# Minibinder design against a Lokiarchaeota PCI domain-containing protein

The target was a PCI domain-containing protein from Candidatus Lokiarchaeota archaeon, possibly a single domain of it.

Target sequence: MDANHFVRDLNDAKKLMRNEKYLDALCILNKLKEADKAGNFDYNLTHKLYQLISNSQSLYNQQRVLSVVKKISHEQRSISFIDLKEMLNKQENVELDEQILRREVEILILRSLLNCKIKGNDLVF

Starting binder sequence: MSLEERIEEISQKLYEAMANGEDLEIKVKLLKELEKLVKEFFEGNEEYDEFDILYFLRKRIIFRDS

A model of the two together, with the target as the first chain:
């Protein structure tokens, strides 16, 4: 794969991310990751690739967390991060380490996308 | 003070606010100031976009080191 093709695919992945199609974006980005392993692309392109992979995964995780949390906030006053992790696995087929889940929730709260508080090991609505 | 120095100052204040468990309003205010400064830092450079800014912010929110 030449560098022009690599850049074109990076831009296609960004388009998908702007449309909130993060799994589709990750499909392209993971193929580019394999091409990067086989070739020695410019360090700047490799760096951009890994930044976009990280962003897409985080944004996808945040999407799934919001979906689950909005549902349970109507039913309960709070949920532990352990229980939230299990509900994400069951309902969205997303498996996150508890530390990663906590970080995604913190980002959502700090960006004012989720209106709740973290108290100890619980998310409180 | 340079823009880069201001960014580092606000990043440090946000890190301390998170570590000390300060009020959410304080942390949100610091994050919004950081986002503004980072946008200004990248503003004149067409090679950087919203995902570069998001990545920068995510790394500052999570912690620079452990």
């Amino acid at each position: 794969m030449d560098a022009n093709h690599f850049v074109r695919d990076l831009n296609d992945a960004k388009k998908l991310m702007r449309n909130e199609k993060y799994l589709d974006a990750l499909c392209i980005l993971n193929k580019l990751k394999e091409a990067d392993k086989a070739g020695n692309f410019d360090y700047n392109l490799t760096h951009k690739l890994y930044q976009l992979i990280s962003n897409s995964q985080s944004l996808y995780n945040q999407q799934r967390v919001l979906s689950v949390v909005k549902k349970i906030s109507h039913e309960q006053r709070s949920i532990s991060f352990i229980d939230l992790k299990e509900m994400l696995n069951k309902q969205e087929n997303v498996e996150l380490d508890e530390q990663i889940l906590r970080r995604e929730v913190e980002i959502l709260i700090l960006r004012s996308l989720l209106n709740c508080k973290i108290k100890g090991n619980d998310l409180v609505f | 003070m340079s823009l880069e120095e201001r960014i580092e100052e606000i990043s440090q204040k946000l890190y301390e606010a998170m570590a000390n468990g300060e009020d959410l309003e304080i942390k949100v205010k610091l994050l919004k100031e950081l986002e503004k400064l980072v946008k200004e830092f990248f503003e004149g450079n067409e090679e950087y976009d919203e995902f570069d800014i998001l990545y920068f912010l995510r790394k500052r929110i999570i912690f620079r080191d452990s």

All structures and binding effects described here were predicted computationally, and none was measured.

## 1. E50R/D52Y

Binder Glu50, in a loop, formed a salt bridge with target Arg18, and binder Asp52, in helix 3, formed one with target Lys48. With E50R/D52Y, predicted binding worsened greatly, and the starting design remained the incumbent. No reliable pose emerged. Removing both acids opposite basic residues was the likely cause, though the two effects could not be separated.

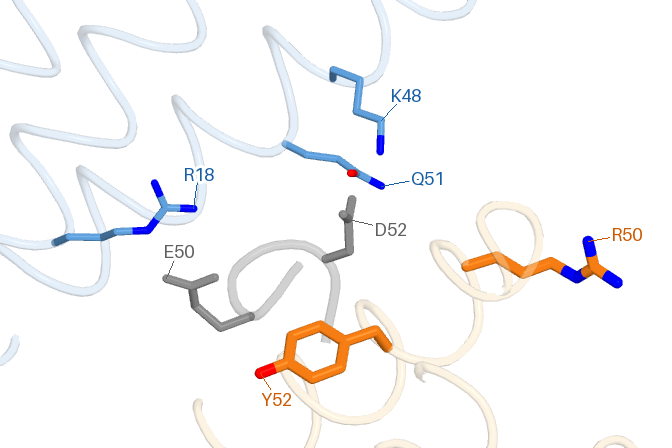
E50R/D52Y laid onto the earlier pose, with old side chains gray, new ones orange, and target Arg18, Lys48 and Gln51 blue. Each close-up shows one of several predicted models, with close polar atoms joined by dashes; the text goes by what most predictions agree on, which may be fewer bonds.

## 2. R58Q

Binder Arg58, in helix 3, hydrogen-bonded to target Ser54, Asn55 and Ser58. R58Q was predicted to be highly unfavorable for binding and was dropped. The binder could not be placed with confidence, perhaps because the shorter glutamine could not reproduce arginine's spread of hydrogen bonds.

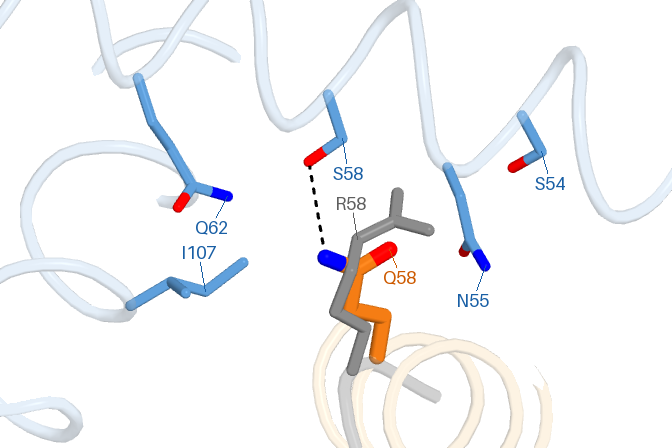
R58Q with target Ser54, Asn55, Ser58, Gln62 and Ile107.

## 3. M18V/E50Q/F51M

Binder Met18, in helix 1, rested on target Leu110, while binder Glu50 paired with target Arg18. Binder Phe51, in helix 3, lay against target Lys14, Met17, Arg18 and Leu52. The M18V/E50Q/F51M variant was expected to bind far less strongly and was discarded. It had no dependable pose, and lost packing, lost charge or both could have been responsible.

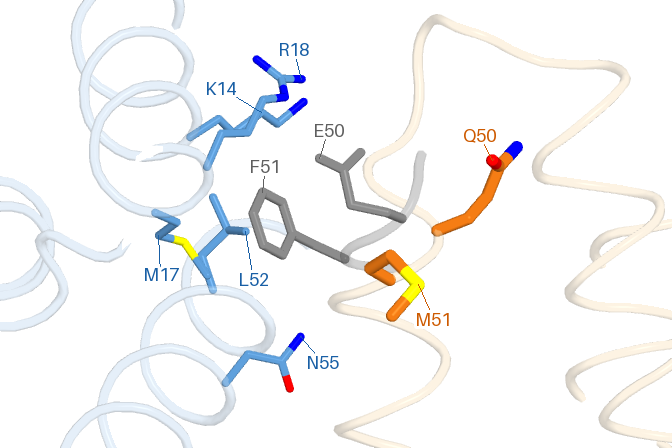
E50Q/F51M with target Lys14, Met17, Arg18, Leu52 and Asn55.

## 4. L31F

Binder Leu31, in helix 2, packed against target Leu110 and Arg111. With L31F, predicted binding improved, and this design became the incumbent. Phenylalanine kept the same partners, so its broader ring may simply have covered the leucine and the arginine's aliphatic stem more fully.

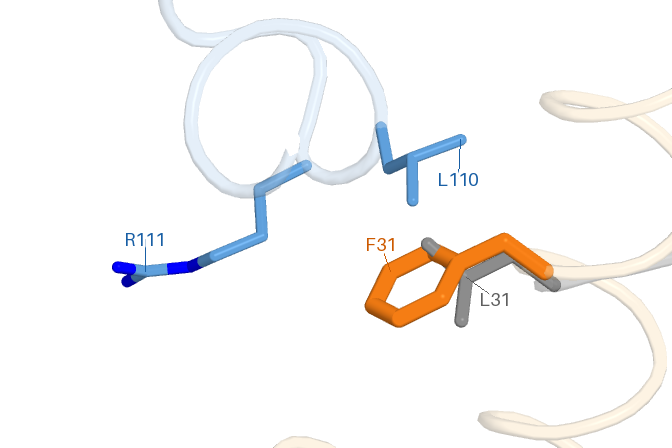
L31F with target Leu110 and Arg111.

## 5. R58Q

R58Q was next made on the Phe31 incumbent, whose Arg58 still hydrogen-bonded to target Ser54, Asn55 and Ser58. The change was computed to be strongly unfavorable for binding and was not kept. Glutamine bonded to target Ser58 and Gln62 and leaned on Ile107. These contacts apparently did not compensate for the lost bonds to Ser54 and Asn55.

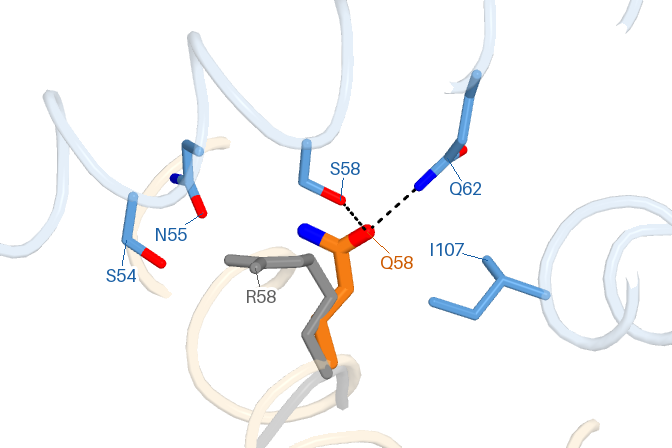
R58Q among target Ser54, Asn55, Ser58, Gln62 and Ile107.

## 6. E47N

Binder loop residue Glu47 made a backbone hydrogen bond to target Lys48. The E47N variant was predicted to bind about as strongly, and the incumbent stayed. Asparagine only grazed Lys48, suggesting that neither this bond nor the acidic side chain was essential.

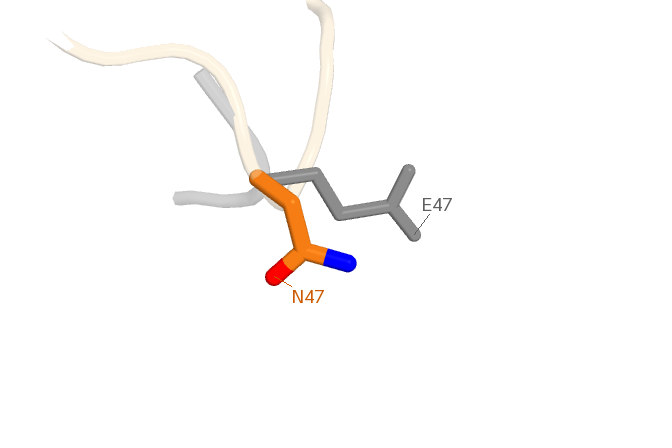
E47N, with no target residue close enough to draw.

## 7. V28M

Binder Val28, in helix 2, made only glancing contact with target Ile109, Leu110 and Ser112. With V28M, modelled binding held roughly level, and the change was not adopted. Methionine reached far enough to pack against Leu110, but the cost of ordering a flexible side chain may have offset the gain.

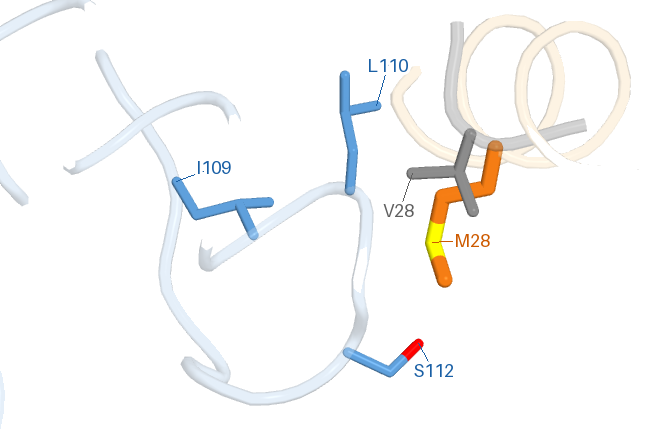
V28M with target Ile109, Leu110 and Ser112.

## 8. F51L/D65E

Binder Phe51 lay against target Lys14, Met17, Arg18 and Leu52. Further along helix 3, binder Asp65 formed a salt bridge with target Arg103, close to the like charge of target Glu106. F51L/D65E was very unfavorable for predicted binding and was rejected.

Leucine kept target Met17 and Arg18 and a backbone bond to Asn55, but lost Lys14 and Leu52. Binder Glu65 found no stable partner, and binder Glu47, Glu50 and Leu54 also lost contacts. Either change could have loosened the interface.

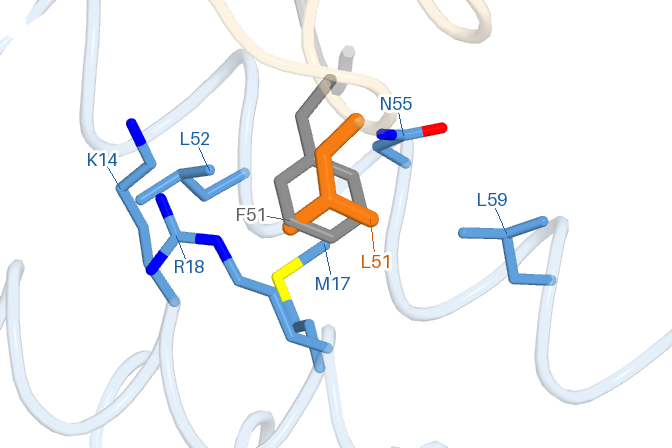
F51L with target Lys14, Met17, Arg18, Leu52, Asn55 and Leu59.

## 9. D52Q

Binder Asp52 formed a salt bridge with target Lys48. The D52Q variant was expected to bind less strongly and was set aside. Glutamine merely brushed target Lys48 and Gln51. Binder Glu47 also lost its backbone bond, and binder Asp49 its bridge to target Arg18, so the charge pair at Asp52 probably helped to position the preceding loop.

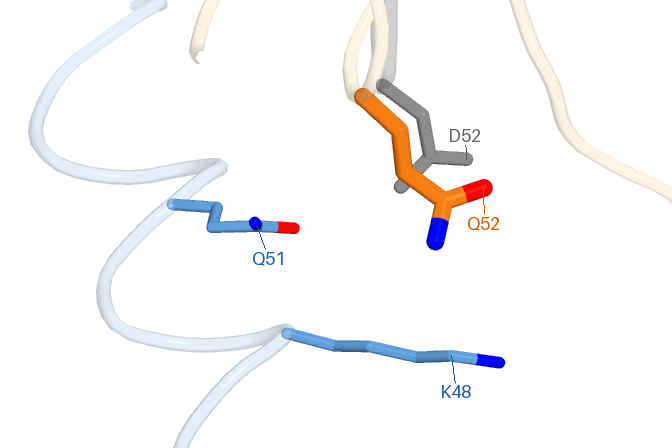
D52Q with target Lys48 and Gln51.

## 10. E25D/K27T/D52E

In binder helix 2, Glu25 had no lasting target contact and Lys27 grazed target Leu110, while binder Asp52 bridged to target Lys48. With E25D/K27T/D52E, computed binding worsened, leaving the incumbent in place. Contacts at the helix 2 positions were unchanged, but binder Glu52 lost the bridge and Glu47 its backbone bond. Aspartate's length may therefore have mattered along with its charge, although D52E was not tested alone.

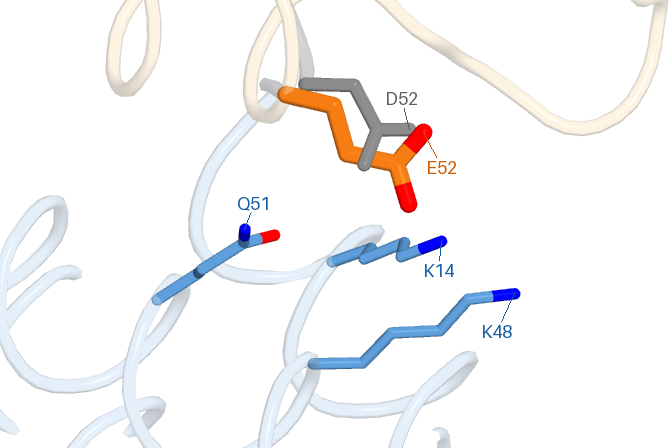
D52E with target Lys14, Lys48 and Gln51.

## 11. D52E/Y55I/R58W

In helix 3, binder Asp52 paired with target Lys48, binder Tyr55 covered target Gln51 and Ser54, and binder Arg58 bonded to target Ser54, Asn55 and Ser58. D52E/Y55I/R58W was predicted to be unfavorable for binding and was not retained.

The pose shifted. Glutamate bridged to target Lys14 and Arg18, isoleucine met target Asn55, and tryptophan lay across target Ser58, Leu59, Gln62 and Ile107. Binder Lys27 gained a bridge to target Glu106, while binder Met18, Phe31 and Glu47 lost contacts. The new packing seemingly could not replace the original polar network, but no single change could be blamed.

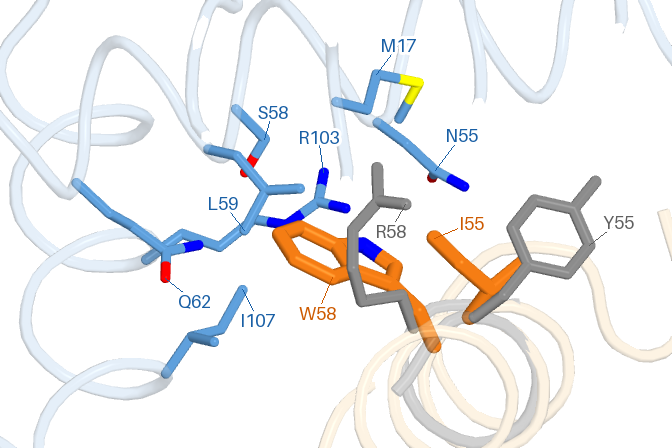
Y55I/R58W, with the old binder laid onto the new pose, near target Asn55, Ser58, Leu59, Gln62 and Ile107.

## 12. E50L/I61V/I62S

Binder Glu50 paired with target Arg18. In helix 3, binder Ile61 rested on target Leu110, and binder Ile62 on target Arg103 and Ile107, with a backbone bond to Arg103. The E50L/I61V/I62S variant was modelled as binding much less strongly and was dropped. No trustworthy pose remained, possibly because a salt bridge and hydrophobic surface were removed together.

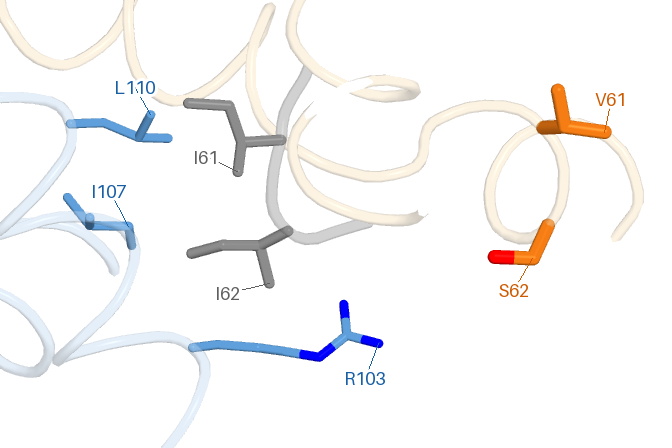
I61V/I62S laid onto the earlier pose, with target Arg103, Ile107 and Leu110.

## 13. K32H/F51L

Binder Lys32, in helix 2, lightly touched target Ser112, and binder Phe51 sat against target Lys14, Met17, Arg18 and Leu52. With K32H/F51L, predicted binding fell sharply, and the incumbent stood. Histidine only skimmed target Leu110 and Ser112. As in design 8, leucine lost target Lys14 and Leu52, and binder Glu47, Glu50 and Leu54 lost contacts. The repetition pointed to the missing aromatic ring as the likely cause.

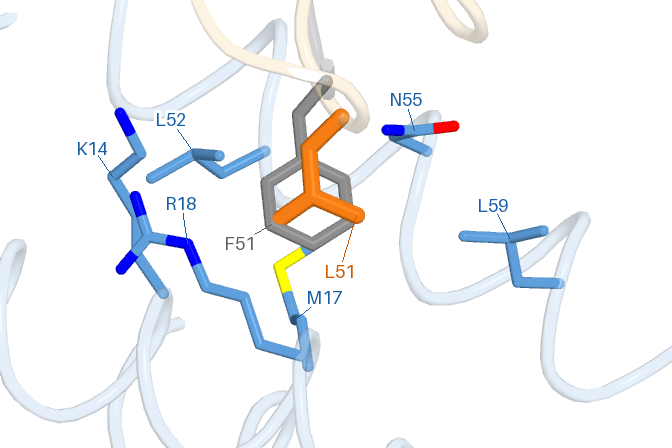
F51L among target Lys14, Met17, Arg18, Leu52, Asn55 and Leu59.

## 14. L24Q

Binder Leu24, in helix 2, packed against target Ile109. L24Q was favorable for predicted binding and was carried forward. Glutamine kept that contact, reached target Lys117 and hydrogen-bonded to the backbone of target Cys116. Binder Lys32 also gained a bond to the backbone of target Arg111. The amide probably helped by satisfying an exposed backbone group, which leucine could not do.

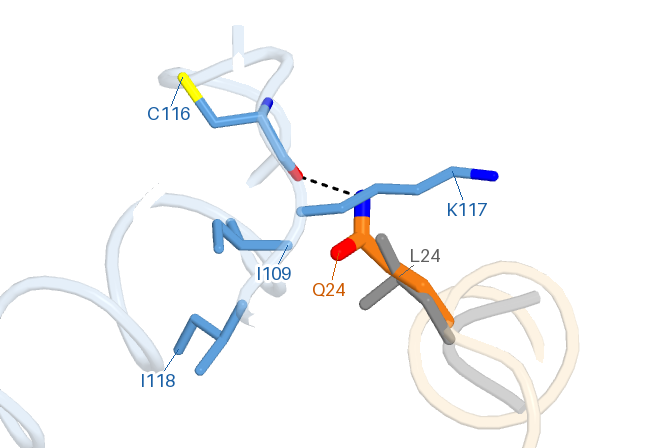
L24Q with target Ile109, Cys116, Lys117 and Ile118.

## 15. E22A/V28I/I62E

Binder loop residue Glu22 had no persistent target contact. Binder Val28 skimmed target Ile109, Leu110 and Ser112, and binder Ile62 rested on target Arg103. The E22A/V28I/I62E variant was expected to bind more strongly and became the incumbent. Alanine stayed out of contact, isoleucine packed against target Ile109 and Leu110, and glutamate lay against Arg103 without a salt bridge. Fuller hydrophobic packing was one plausible but untested explanation.

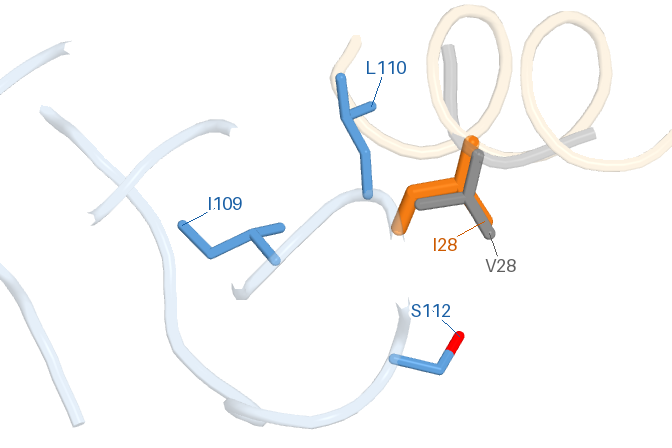
V28I with target Ile109, Leu110 and Ser112.

## 16. E16I/E46P/R58Q

Binder Glu16, in helix 1, and Glu46, in a loop, had no stable target partners, while binder Arg58 bonded to target Ser54, Asn55 and Ser58. With E16I/E46P/R58Q, modelled binding worsened, and none of the changes was kept. Isoleucine and proline stayed out of contact. Glutamine again engaged target Ser58, Gln62 and Ile107, and binder Leu54 lost its packing on target Asn55. Given designs 2 and 5, R58Q was the likeliest cause.

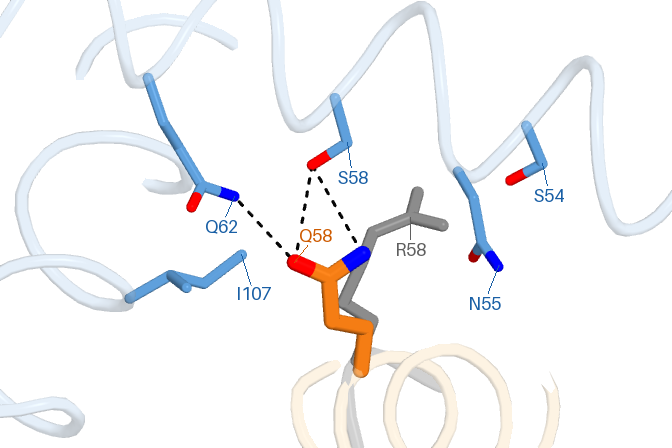
R58Q beside target Ser54, Asn55, Ser58, Gln62 and Ile107.

## 17. I10T/F42S

Neither binder Ile10, in helix 1, nor binder Phe42, in helix 2, consistently touched the target. I10T/F42S was computed to be favorable for binding and gave the new incumbent.

The new residues also made no steady contact, so their own contacts did not explain the gain. Binder Asp49 moved its salt bridge from target Lys14 to Lys48 while packing against Lys14, and binder Glu50 added packing on target Arg18. Binder Met18 left target Leu110, and binder Gln24 left target Lys117. The binder's helices may have settled differently.

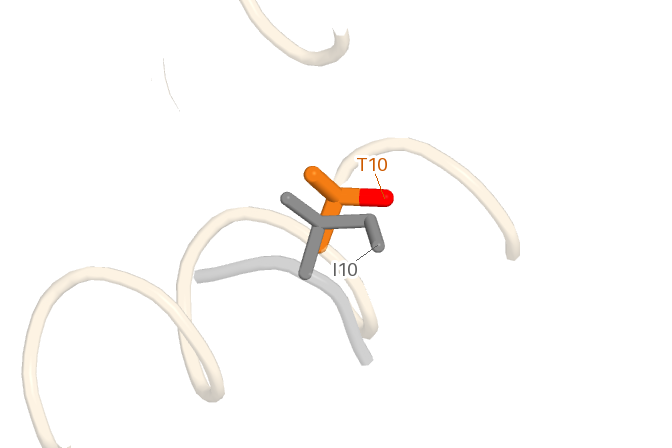
I10T, with the old binder laid onto the new pose and no target residue near enough to draw.

## 18. E47Y/I53A/S66Q

Binder Glu47 by now only grazed target Lys48. Binder Ile53, in helix 3, and the terminal Ser66 had no lasting target contacts. The E47Y/I53A/S66Q variant was predicted to bind more strongly and was adopted.

Tyrosine lay against target Asn44 and made a backbone bond to Lys48, while the other two residues stayed out of contact. Binder Lys27 replaced Phe31 on target Leu110. Binder Leu54 and Tyr55 took over packing on target Asn55 from binder Phe51, with Tyr55 leaving target Ser54. The tyrosine may have usefully extended the interface, but its share was not isolated.

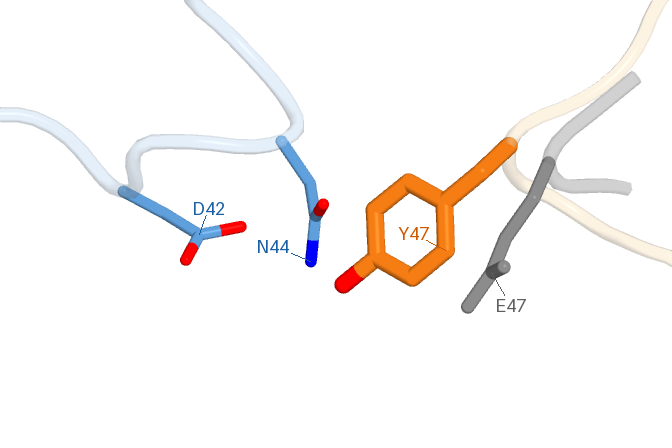
E47Y with target Asp42 and Asn44.

## Final design

Design 18 was the best overall, with predicted binding far better than at the start. It carried I10T/E22A/L24Q/V28I/L31F/F42S/E47Y/I53A/I62E/S66Q.

Final binder sequence: MSLEERIEETSQKLYEAMANGADQEIKIKLFKELEKLVKEFSEGNEYYDEFDALYFLRKRIEFRDQ

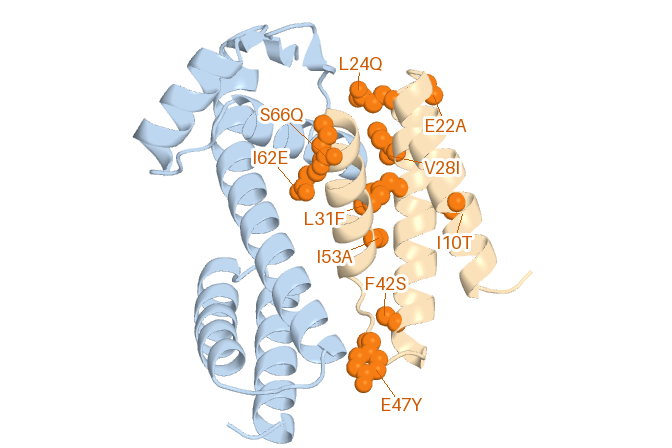
The final complex, with the target pale blue, the binder pale orange and side chains that differ from the start as orange spheres.

## What the target wanted from a binder

The predictions favored three anchors in binder helix 3: an aromatic Phe51 against target Met17 and Arg18, a short acidic Asp52 paired with target Lys48, and a long, hydrogen-bonding Arg58 reaching target Ser54, Asn55 and Ser58. Binder Asp49 and Glu50 added acids facing the basic patch of target Lys14, Arg18 and Lys48. In the final model, binder Leu54, Leu57 and Ile61 covered hydrophobic target Leu59, Ile107 and Leu110, while binder Arg64 and Asp65 paired with target Glu106 and Arg103, respectively. None of these supporting positions was tested alone.

Helix 2 offered room for improvement. Single changes favored an aromatic binder Phe31 near target Arg111 and a polar binder Gln24 bonding to the backbone of target Cys116. Binder Ile28 and Tyr47 added packing, but were favored only in combinations.

The predictions argued most directly against glutamine at binder positions 52 and 58. With less certainty about the individual changes, they also favored avoiding a longer or bulkier residue at 52, tryptophan at 58, a non-aromatic residue at 51 and loss of the acid at 50.